User: The target is a YD repeat-containing protein from Eubacteriales: MKLIGYREANFRPDNGKGEEIKGYMIYLGNEIDPRRGGGMEAERQYLTQSKIDREGISLPELCGKDVNVYYNRYGKIASIRPMDD

The starting antibody Fv, numbered sequentially along each chain, is: VH: EVQLVESGGDLVKPGGSLKLSCAASGFTLKDSVMSWVRQTPDKRLEWVATINNVGARSYYPDTVKGRFTISRDNAKNTLYLQMSSLKSEDTAMYYCTRTPNYVIEPNYGMDYWGQGTSVTVSS VL: NIMMTQSPSSLAVSAGEKVTMNCKSSQSLLDDDGYGNYLAWYQQKPGQSPKLLIYWASTRDSGVPDRFTGSGSGTDFTLTISSVQTEDLAVYYCHQGLNDDDDTFGGGTKLEIK

Modelled complex:
């Protein structure tokens, strides 16, 4: 899986009434089986600044590289690391 | 409209096996976090299995781990619970549940529940 | 595993009265990512499946009336019904889902209408 890109995305939960959460929209790519198609299948994920800080993630260093993505029970990113970590 | 319909509940003897089904409509099952929750005769609610929408990982409490297997068939839009080595403590109404998958907000809260299917484990 | 304790186990009130029920967890339910508390409230009317009322401790699910209010943080949580209606006859369950392998419900609070 490749980290294609990331962009700042802040939001307020509870229909705009909650405290602002800071984070990034993450764009990931997976190669499509060449027997079934071509190119990459893309997915969007969200990563809070709090998780980035706690896990020691550097999006600038990972961008454009192959990564291993670990998901929690809710299908959210629990961890993201370089593939050769 | 979202609907979840469980089936396959039955009377079985201790040590037996049973496979429950949950037919989903109104949404694509593979895009959601899906769970099984049971309600025992004393009305307590107990979580028994979750399958997430990414990597198809499955999660279980220690009480059923190794005996129960959650799975799904995306072509049939159907969730399954394979139960083995059944015990009297497994007697319950079994509910299929959905947790929505939002891109930004974390997924939490089972916003749809089926009507349930009844499992009785008795000699 | 995180234990969930609800109180009272049952109560009876007249229509129009304010009702408060409590849920306590053995550990903090506050999310490390800043999203909030992994605490939900479910309503189960007689003969029905549970229905989601509140998630993230205080967020009402779509279509839930304004009289239902969730509050609290950390280990202590409250569901309040500001003016009870006859259709609110139900058992109310709190629920936590903080960790991947641990998901527990409280024992329930039965609400009866006099």
């Amino acid at each position: 899986m490749k980290l294609i890109g990331y962009r700042e995305a802040n939001f307020r939960p509870d229909n705009g009434k909650g405290e602002e959460i800071k984070g990034y929209m993450i764009y990931l790519g997976n190669e499509i089986d060449p027997r079934r198609g071509g190119g990459m299948e893309a997915e969007r994920q969200y990563l809070t600044q709090s998780k980035i800080d706690r896990e020691g993630i550097s999006l600038p260093e990972l961008c454009g590289k192959d990564v291993n993505v670990y998901y929690n029970r809710y299908g959210k990113i629990a961890s993201i690391r370089p593939m050769d970590d | 409209e979202v609907q979840l319909v469980e089936s396959g509940g039955d009377l079985v003897k201790p040590g037996g096996s049973l496979k429950l089904s949950c037919a989903a409509s109104g949404f694509t099952l593979k895009d959601s976090v899906m769970s099984w929750v049971r309600q025992t005769p004393d009305k307590r609610l107990e979580w028994v299995a979750t399958i997430n929408n990414v990597g198809a990982r499955s999660y279980y409490p220690d009480t059923v781990k190794g005996r129960f297997t959650i799975s799904r068939d995306n072509a049939k839009n159907t969730l399954y619970l394979q139960m083995s080595s059944l015990k009297s403590e497994d007697t319950a109404m079994y509910y299929c549940t959905r947790t929505p998958n939002y891109v930004i907000e974390p997924n939490y809260g089972m916003d749809y529940w089926g009507q349930g299917t009844s499992v009785t484990v008795s000699s | 595993n995180i234990m969930m304790t609800q109180s009272p186990s049952s109560l009876a009130v007249s229509a129009g009265e304010k009702v408060t029920m409590n849920c306590k967890s053995s550990q903090s339910l506050l999310d490390d990512d800043g999203y909030g508390n992994y605490l939900a409230w479910y309503q189960q009317k007689p003969g029905q499946s549970p229905k989601l009322l509140i998630y993230w401790a205080s967020t009402r699910d779509s279509g839930v009336p304004d009289r239902f209010t969730g509050s609290g943080s950390g280990t202590d949580f409250t569901l309040t019904i500001s003016s009870v209606q006859t259709e609110d006859l139900a058992v109310y369950y709190c629920h936590q889902g903080l960790n991947d392998d641990d998901d527990t419900f409280g024992g329930g609070t039965k609400l009866e209408i006099k």

All structures and binding effects discussed here are computed predictions rather than measurements. In the first round, what does VH Y59→R do?

Model: The swap is predicted to be deleterious, so the starting design remains the template. In CDR-H2, VH Y59 rests against target R73, whereas arginine hardly reaches it. A positive side chain is probably a poorer neighbour for that arginine than an aromatic ring.

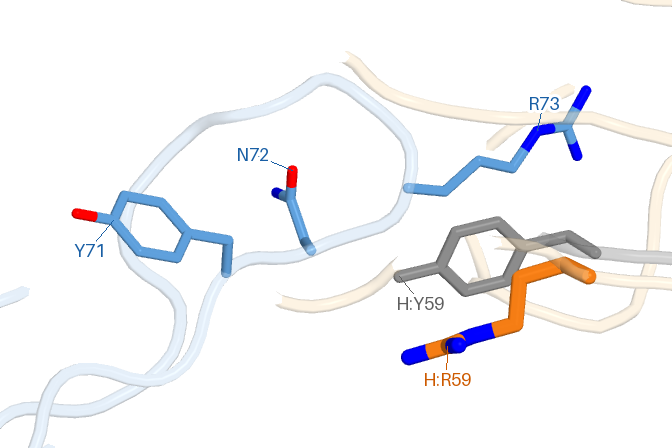
VH Y59→R near target Y71, N72 and R73, with the old side chain gray, the new one orange and target residues blue. These views use one predicted model apiece and draw its polar contacts as dashes; the discussion ignores those that don't recur across predictions.

User: What about VH T50→I, N52→Q and N101→R with VL T59→E?

Model: Together they are predicted to be strongly deleterious. In the template, VH T50 and N52 touch target R73, and VH N52 hydrogen-bonds to the backbone of target N72. The other two positions only graze the target. The variant cannot be placed reliably, so its contacts are unknown.

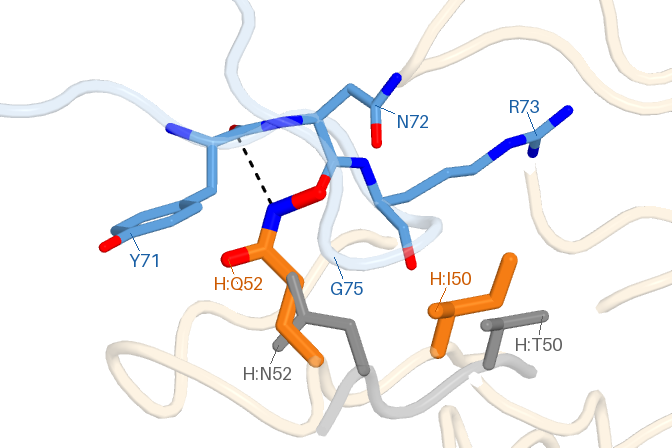
VH N52→Q and T50→I beside target N72 and R73.

User: And VH N52→Q and I104→W with VL G97→Y and D100→S?

Model: This set is also predicted to be strongly deleterious, with no dependable binding geometry. VH I104 originally sits against target F11, M25 and Y46, while VL G97 and D100 hydrogen-bond to the loop carrying target R73. Large rings may crowd these sites, though no swap is tested alone.

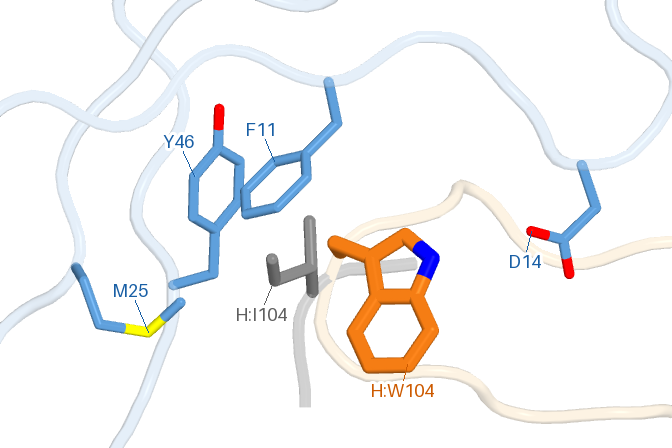
VH I104→W among target F11, M25 and Y46.

User: How does VH Y102→D fare by itself?

Model: It is predicted to be beneficial and gives the new template. This CDR-H3 position keeps its backbone hydrogen bond to target K76, and aspartate may suit that lysine's positive charge, although no salt bridge appears. Elsewhere, VH Y59 gains a hydrogen bond to the backbone of target N72.

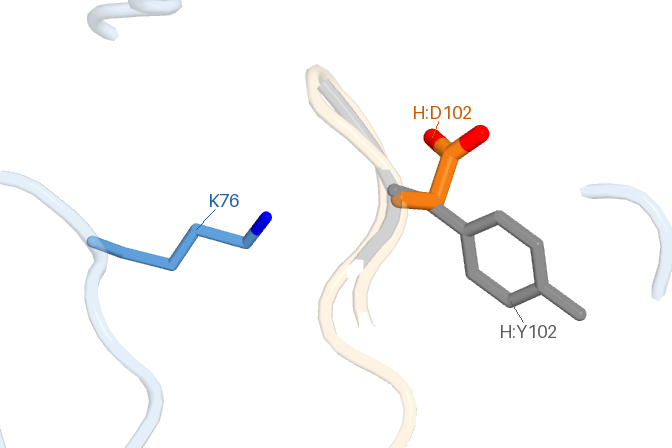
VH Y102→D next to target K76.

User: What follows from adding VH V103→I and E105→Y?

Model: The pair is predicted to be neutral and is not kept. VH I103 retains valine's contacts with target M25 and R44 but loses Q45. VH Y105 removes a negative charge near target D14 and meets I21, while giving up target F11 and a hydrogen bond to the D14 backbone. Gains and losses plausibly cancel.

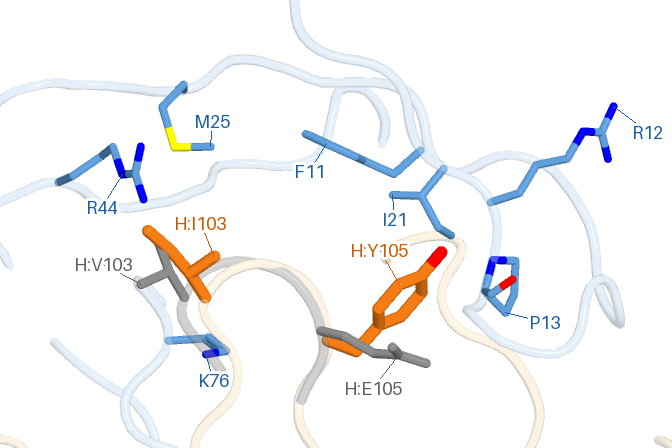
VH E105→Y and V103→I with target F11, I21, M25 and R44.

User: Does VH L29→F, in CDR-H1, matter?

Model: It is predicted to be deleterious. Neither side chain has a lasting contact with the target, yet VH N52 loses touch with target G75 and VH Y59 loses its bond to target N72. The larger ring may shift neighbouring loops.

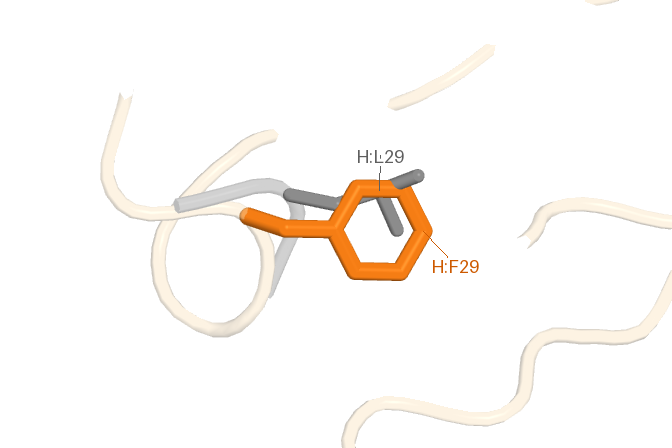
VH L29→F, with no target residue close enough to draw.

User: The next round combines VL D32→S, S58→Q, D100→F and D103→E. What happens?

Model: The prediction is strongly deleterious, and the bound arrangement is uncertain. In the template's CDR-L3, VL D100 hydrogen-bonds to the backbone of target R73 and VL D103 forms a salt bridge with its side chain. Phenylalanine cannot make that hydrogen bond, and glutamate may misplace the charge. The other two positions have little or no contact.

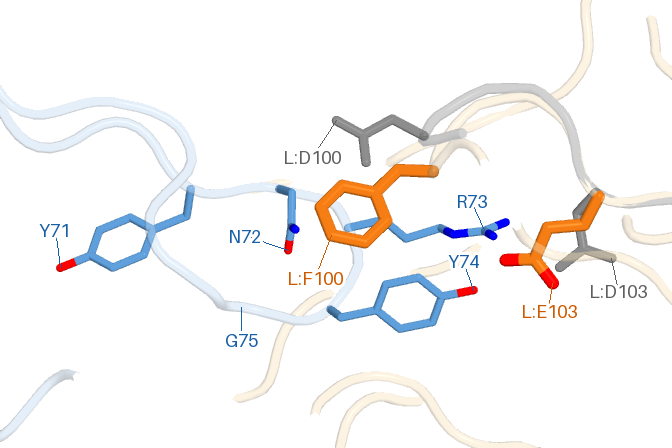
VL D100→F and D103→E around target N72, R73 and Y74.

User: What of VH D31→S and D102→Y with VL G36→N and N99→G?

Model: These are predicted to be strongly deleterious, and no trustworthy complex emerges. They undo the favourable VH D102 and put glycine where VL N99 makes a backbone hydrogen bond to target R73, possibly loosening CDR-L3. VH D31 and VL G36 have no persistent contacts, but could matter indirectly.

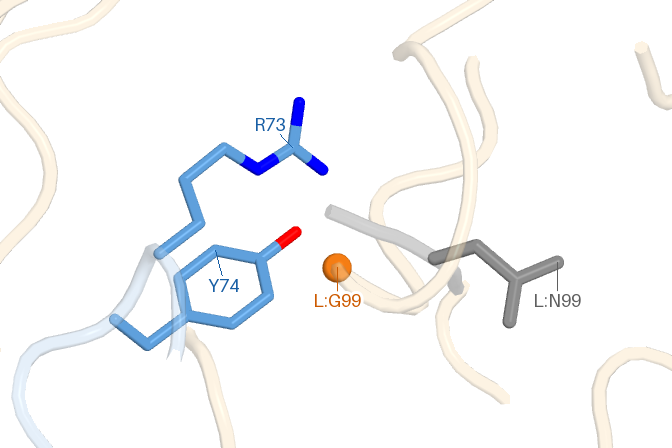
VL N99→G near target R73 and Y74.

User: Suppose the swaps are VH N52→T and N53→M with VL T59→H and N99→Y?

Model: Again, a strongly deleterious effect is predicted. VH N52 and VL N99 hydrogen-bond to target N72 and R73 respectively in the template, while the other two only brush the surface. Disturbing both chains' hold on one loop may be costly, but the new pose is too uncertain to tell.

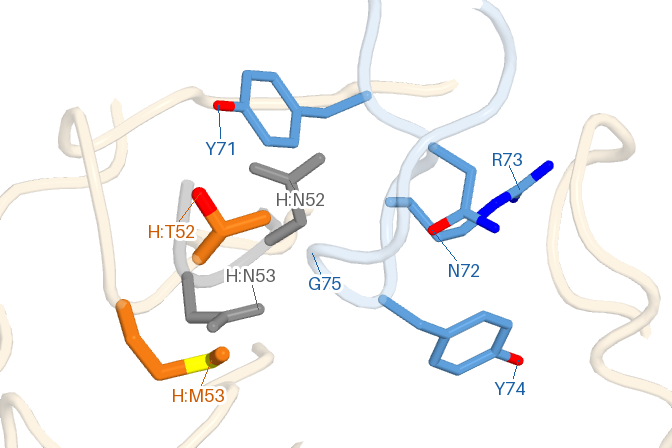
VH N52→T and N53→M alongside target Y71 through G75.

User: And VH N52→D paired with VL D100→Y?

Model: That pairing is predicted to be strongly deleterious. Both original side chains hydrogen-bond to the target backbone, at N72 and R73. Aspartate lacks asparagine's donor group and tyrosine is much bulkier than aspartate, so both bonds may fail, though there is no reliable structure to check.

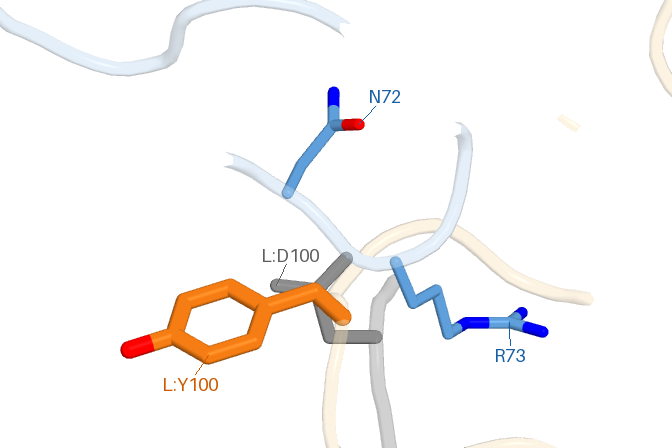
VL D100→Y beside target N72 and R73.

User: How about VH A56→G, S58→A and P100→G with VL N99→Y?

Model: This round is predicted to be deleterious. VL Y99 trades a backbone bond to target R73 for a hydrogen bond to target K51 and contact with N72 and Y74. The three VH positions stay off the target, but VH T50 and Y59 each lose an interaction. The added glycines may make the loops too flexible.

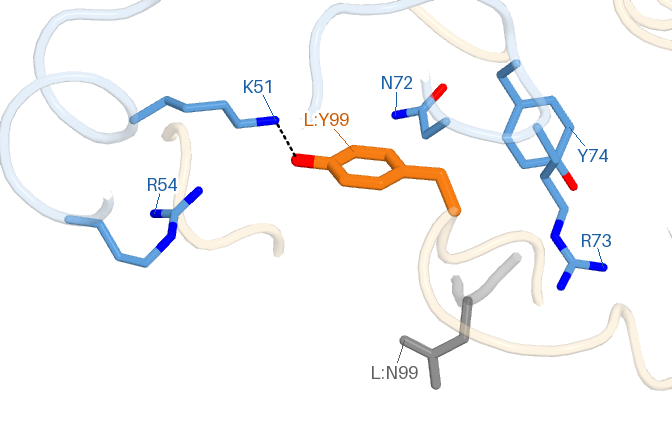
VL N99→Y with target K51, N72, R73 and Y74.

User: What do VH E105→Y and VL Y38→N do together?

Model: They are predicted to be beneficial, and both enter the template. VH Y105 lies against target F11 and P13, replacing a glutamate that bonded to the backbone of target D14 but sat near its like charge. VL N38 gives up tyrosine's contact with target Y74. Less repulsion and aromatic packing may help, but VH Y105 was also in a neutral pair, so it cannot take sole credit.

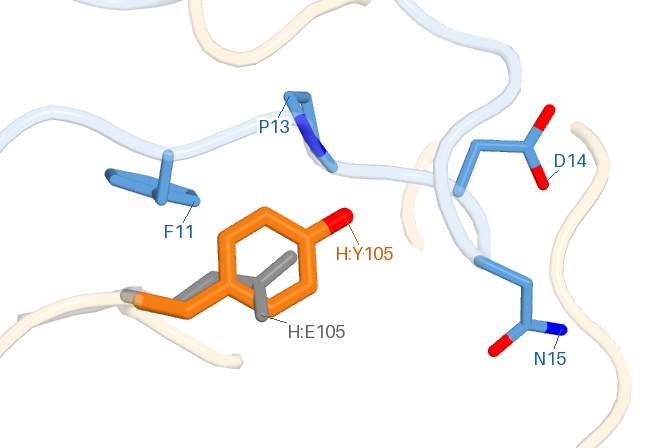
VH E105→Y near target F11, P13 and D14.

User: Next are VH V33→W and I104→L with VL D32→S and G97→W. What is the result?

Model: They are predicted to be strongly deleterious, leaving the binding mode unresolved. VH V33 and VL G97 both meet target Y74 in the template, where two tryptophans may not fit. The contacts of VH I104 with the hydrophobic patch and VL D32 with target R54 could also suffer.

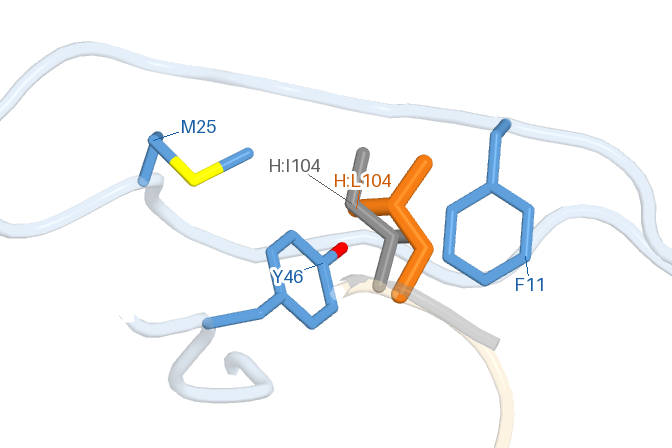
VH I104→L with target F11, M25 and Y46.

User: What about VL D33→S alone?

Model: On its own, it is predicted to be deleterious. This CDR-L1 aspartate forms salt bridges with target K51 and R54 and hydrogen-bonds to T48. Serine makes only a backbone hydrogen bond to target T48, so lost charge pairing is a likely cost in this template.

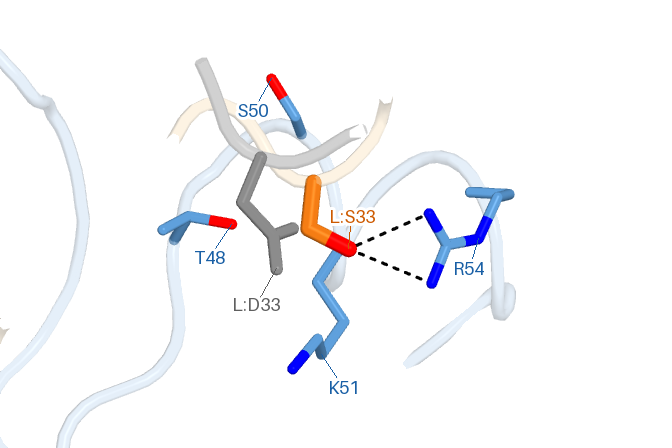
VL D33→S beside target T48, K51 and R54.

User: And VH T50→E with Y108→I?

Model: The combination is predicted to be strongly deleterious. VH E50 turns simple contact with target R73 into a salt bridge, and VH I108 still touches target Y74. However, VL D103 loses its packing against target R73, and VL D100 against target N72. Glutamate may compete with CDR-L3, or isoleucine may replace the ring poorly.

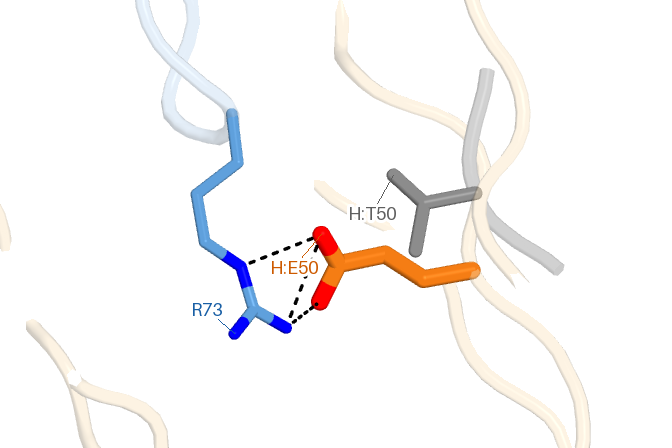
VH T50→E next to target R73.

User: How do VH A56→D, V103→I and N107→K fare with VL D33→S?

Model: The set is predicted to be beneficial and becomes the template. VH I103 touches target M25, R44 and Q45 as valine did, VH positions 56 and 107 remain without stable contacts, and VL S33 again forfeits the salt bridges. Elsewhere, VH T99, Y105 and Y108 gain interactions with target Y74, I21 and N72 respectively, while CDR-H2 loses some, including the VH N52 hydrogen bond. CDR-H3 may settle in a way that outweighs these losses, but the contacts do not reveal which swap is responsible.

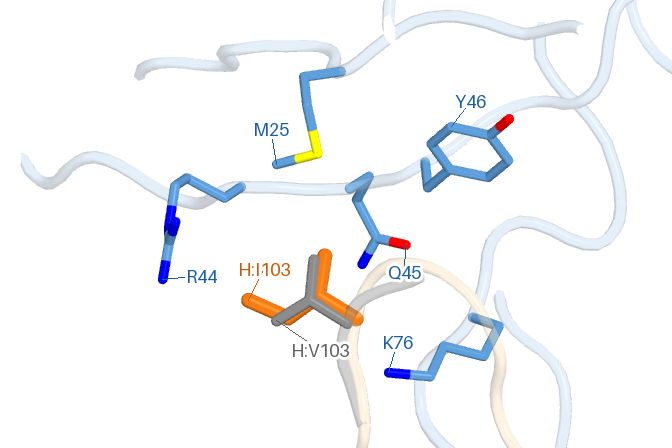
VH V103→I among target M25, R44 and Q45.

User: What about VH Y59→R and I104→L with VL D31→S and S33→T?

Model: These swaps are predicted to be strongly deleterious. VH L104 keeps target F11 and Y46 but loses M25, while VH Y105 loses target I21 and VH Y108 loses target N72 and K76. VH R59 still touches target R73, and the two VL positions keep their contacts. Leucine's different branching may unsettle CDR-H3, and VH R59 was already unfavourable alone.

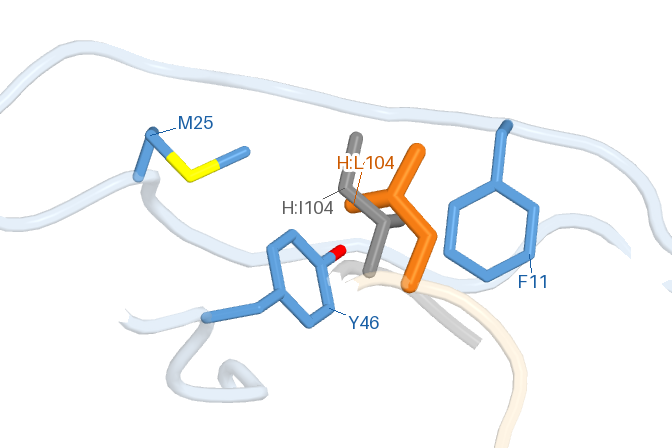
VH I104→L against target F11, M25 and Y46.

User: Which design is best overall?

Model: The last template, predicted to be a large improvement on the start, is: VH: EVQLVESGGDLVKPGGSLKLSCAASGFTLKDSVMSWVRQTPDKRLEWVATINNVGDRSYYPDTVKGRFTISRDNAKNTLYLQMSSLKSEDTAMYYCTRTPNDIIYPKYGMDYWGQGTSVTVSS VL: NIMMTQSPSSLAVSAGEKVTMNCKSSQSLLDDSGYGNNLAWYQQKPGQSPKLLIYWASTRDSGVPDRFTGSGSGTDFTLTISSVQTEDLAVYYCHQGLNDDDDTFGGGTKLEIK

It carries VH A56→D, Y102→D, V103→I, E105→Y and N107→K, plus VL D33→S and Y38→N, and its interface is modelled with confidence.

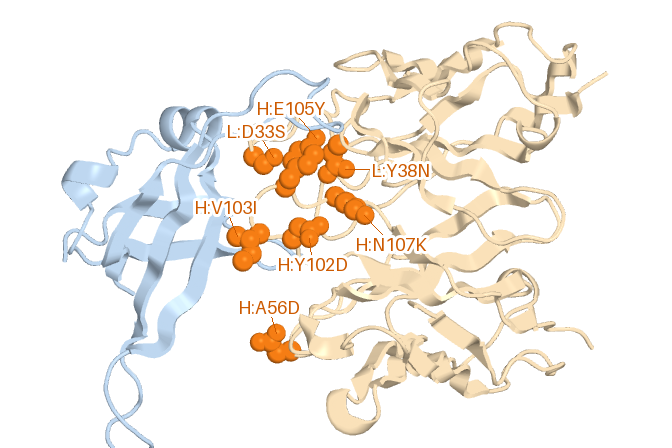
The whole final complex, with the target pale blue, the binder pale orange and side chains that differ from the start as orange spheres.

User: What does this target want from a binder?

Model: The predictions favour a hydrophobic CDR-H3 tip: VH I103 against target M25, R44 and Q45, VH I104 against target F11, M25 and Y46, and aromatic VH Y105 against target F11, P13 and I21. Aspartate at VH 102, near target K76, is the only gain shown by a lone swap.

The target's N72–Y74 loop suits acidic VL D100 and D103, aromatic VH Y59 and Y108, and compact VH V33. Opposite charges complete the modelled interface, pairing VL D32, R60 and D66 with target R54, D14 and K17 respectively.

The predictions argue against arginine at VH 59, phenylalanine at VH 29 and serine at VL 33 without accompanying changes. More tentatively, since these swaps come in groups, they disfavour replacing VH N52 or I104 and placing large rings at VL 97, 99 or 100.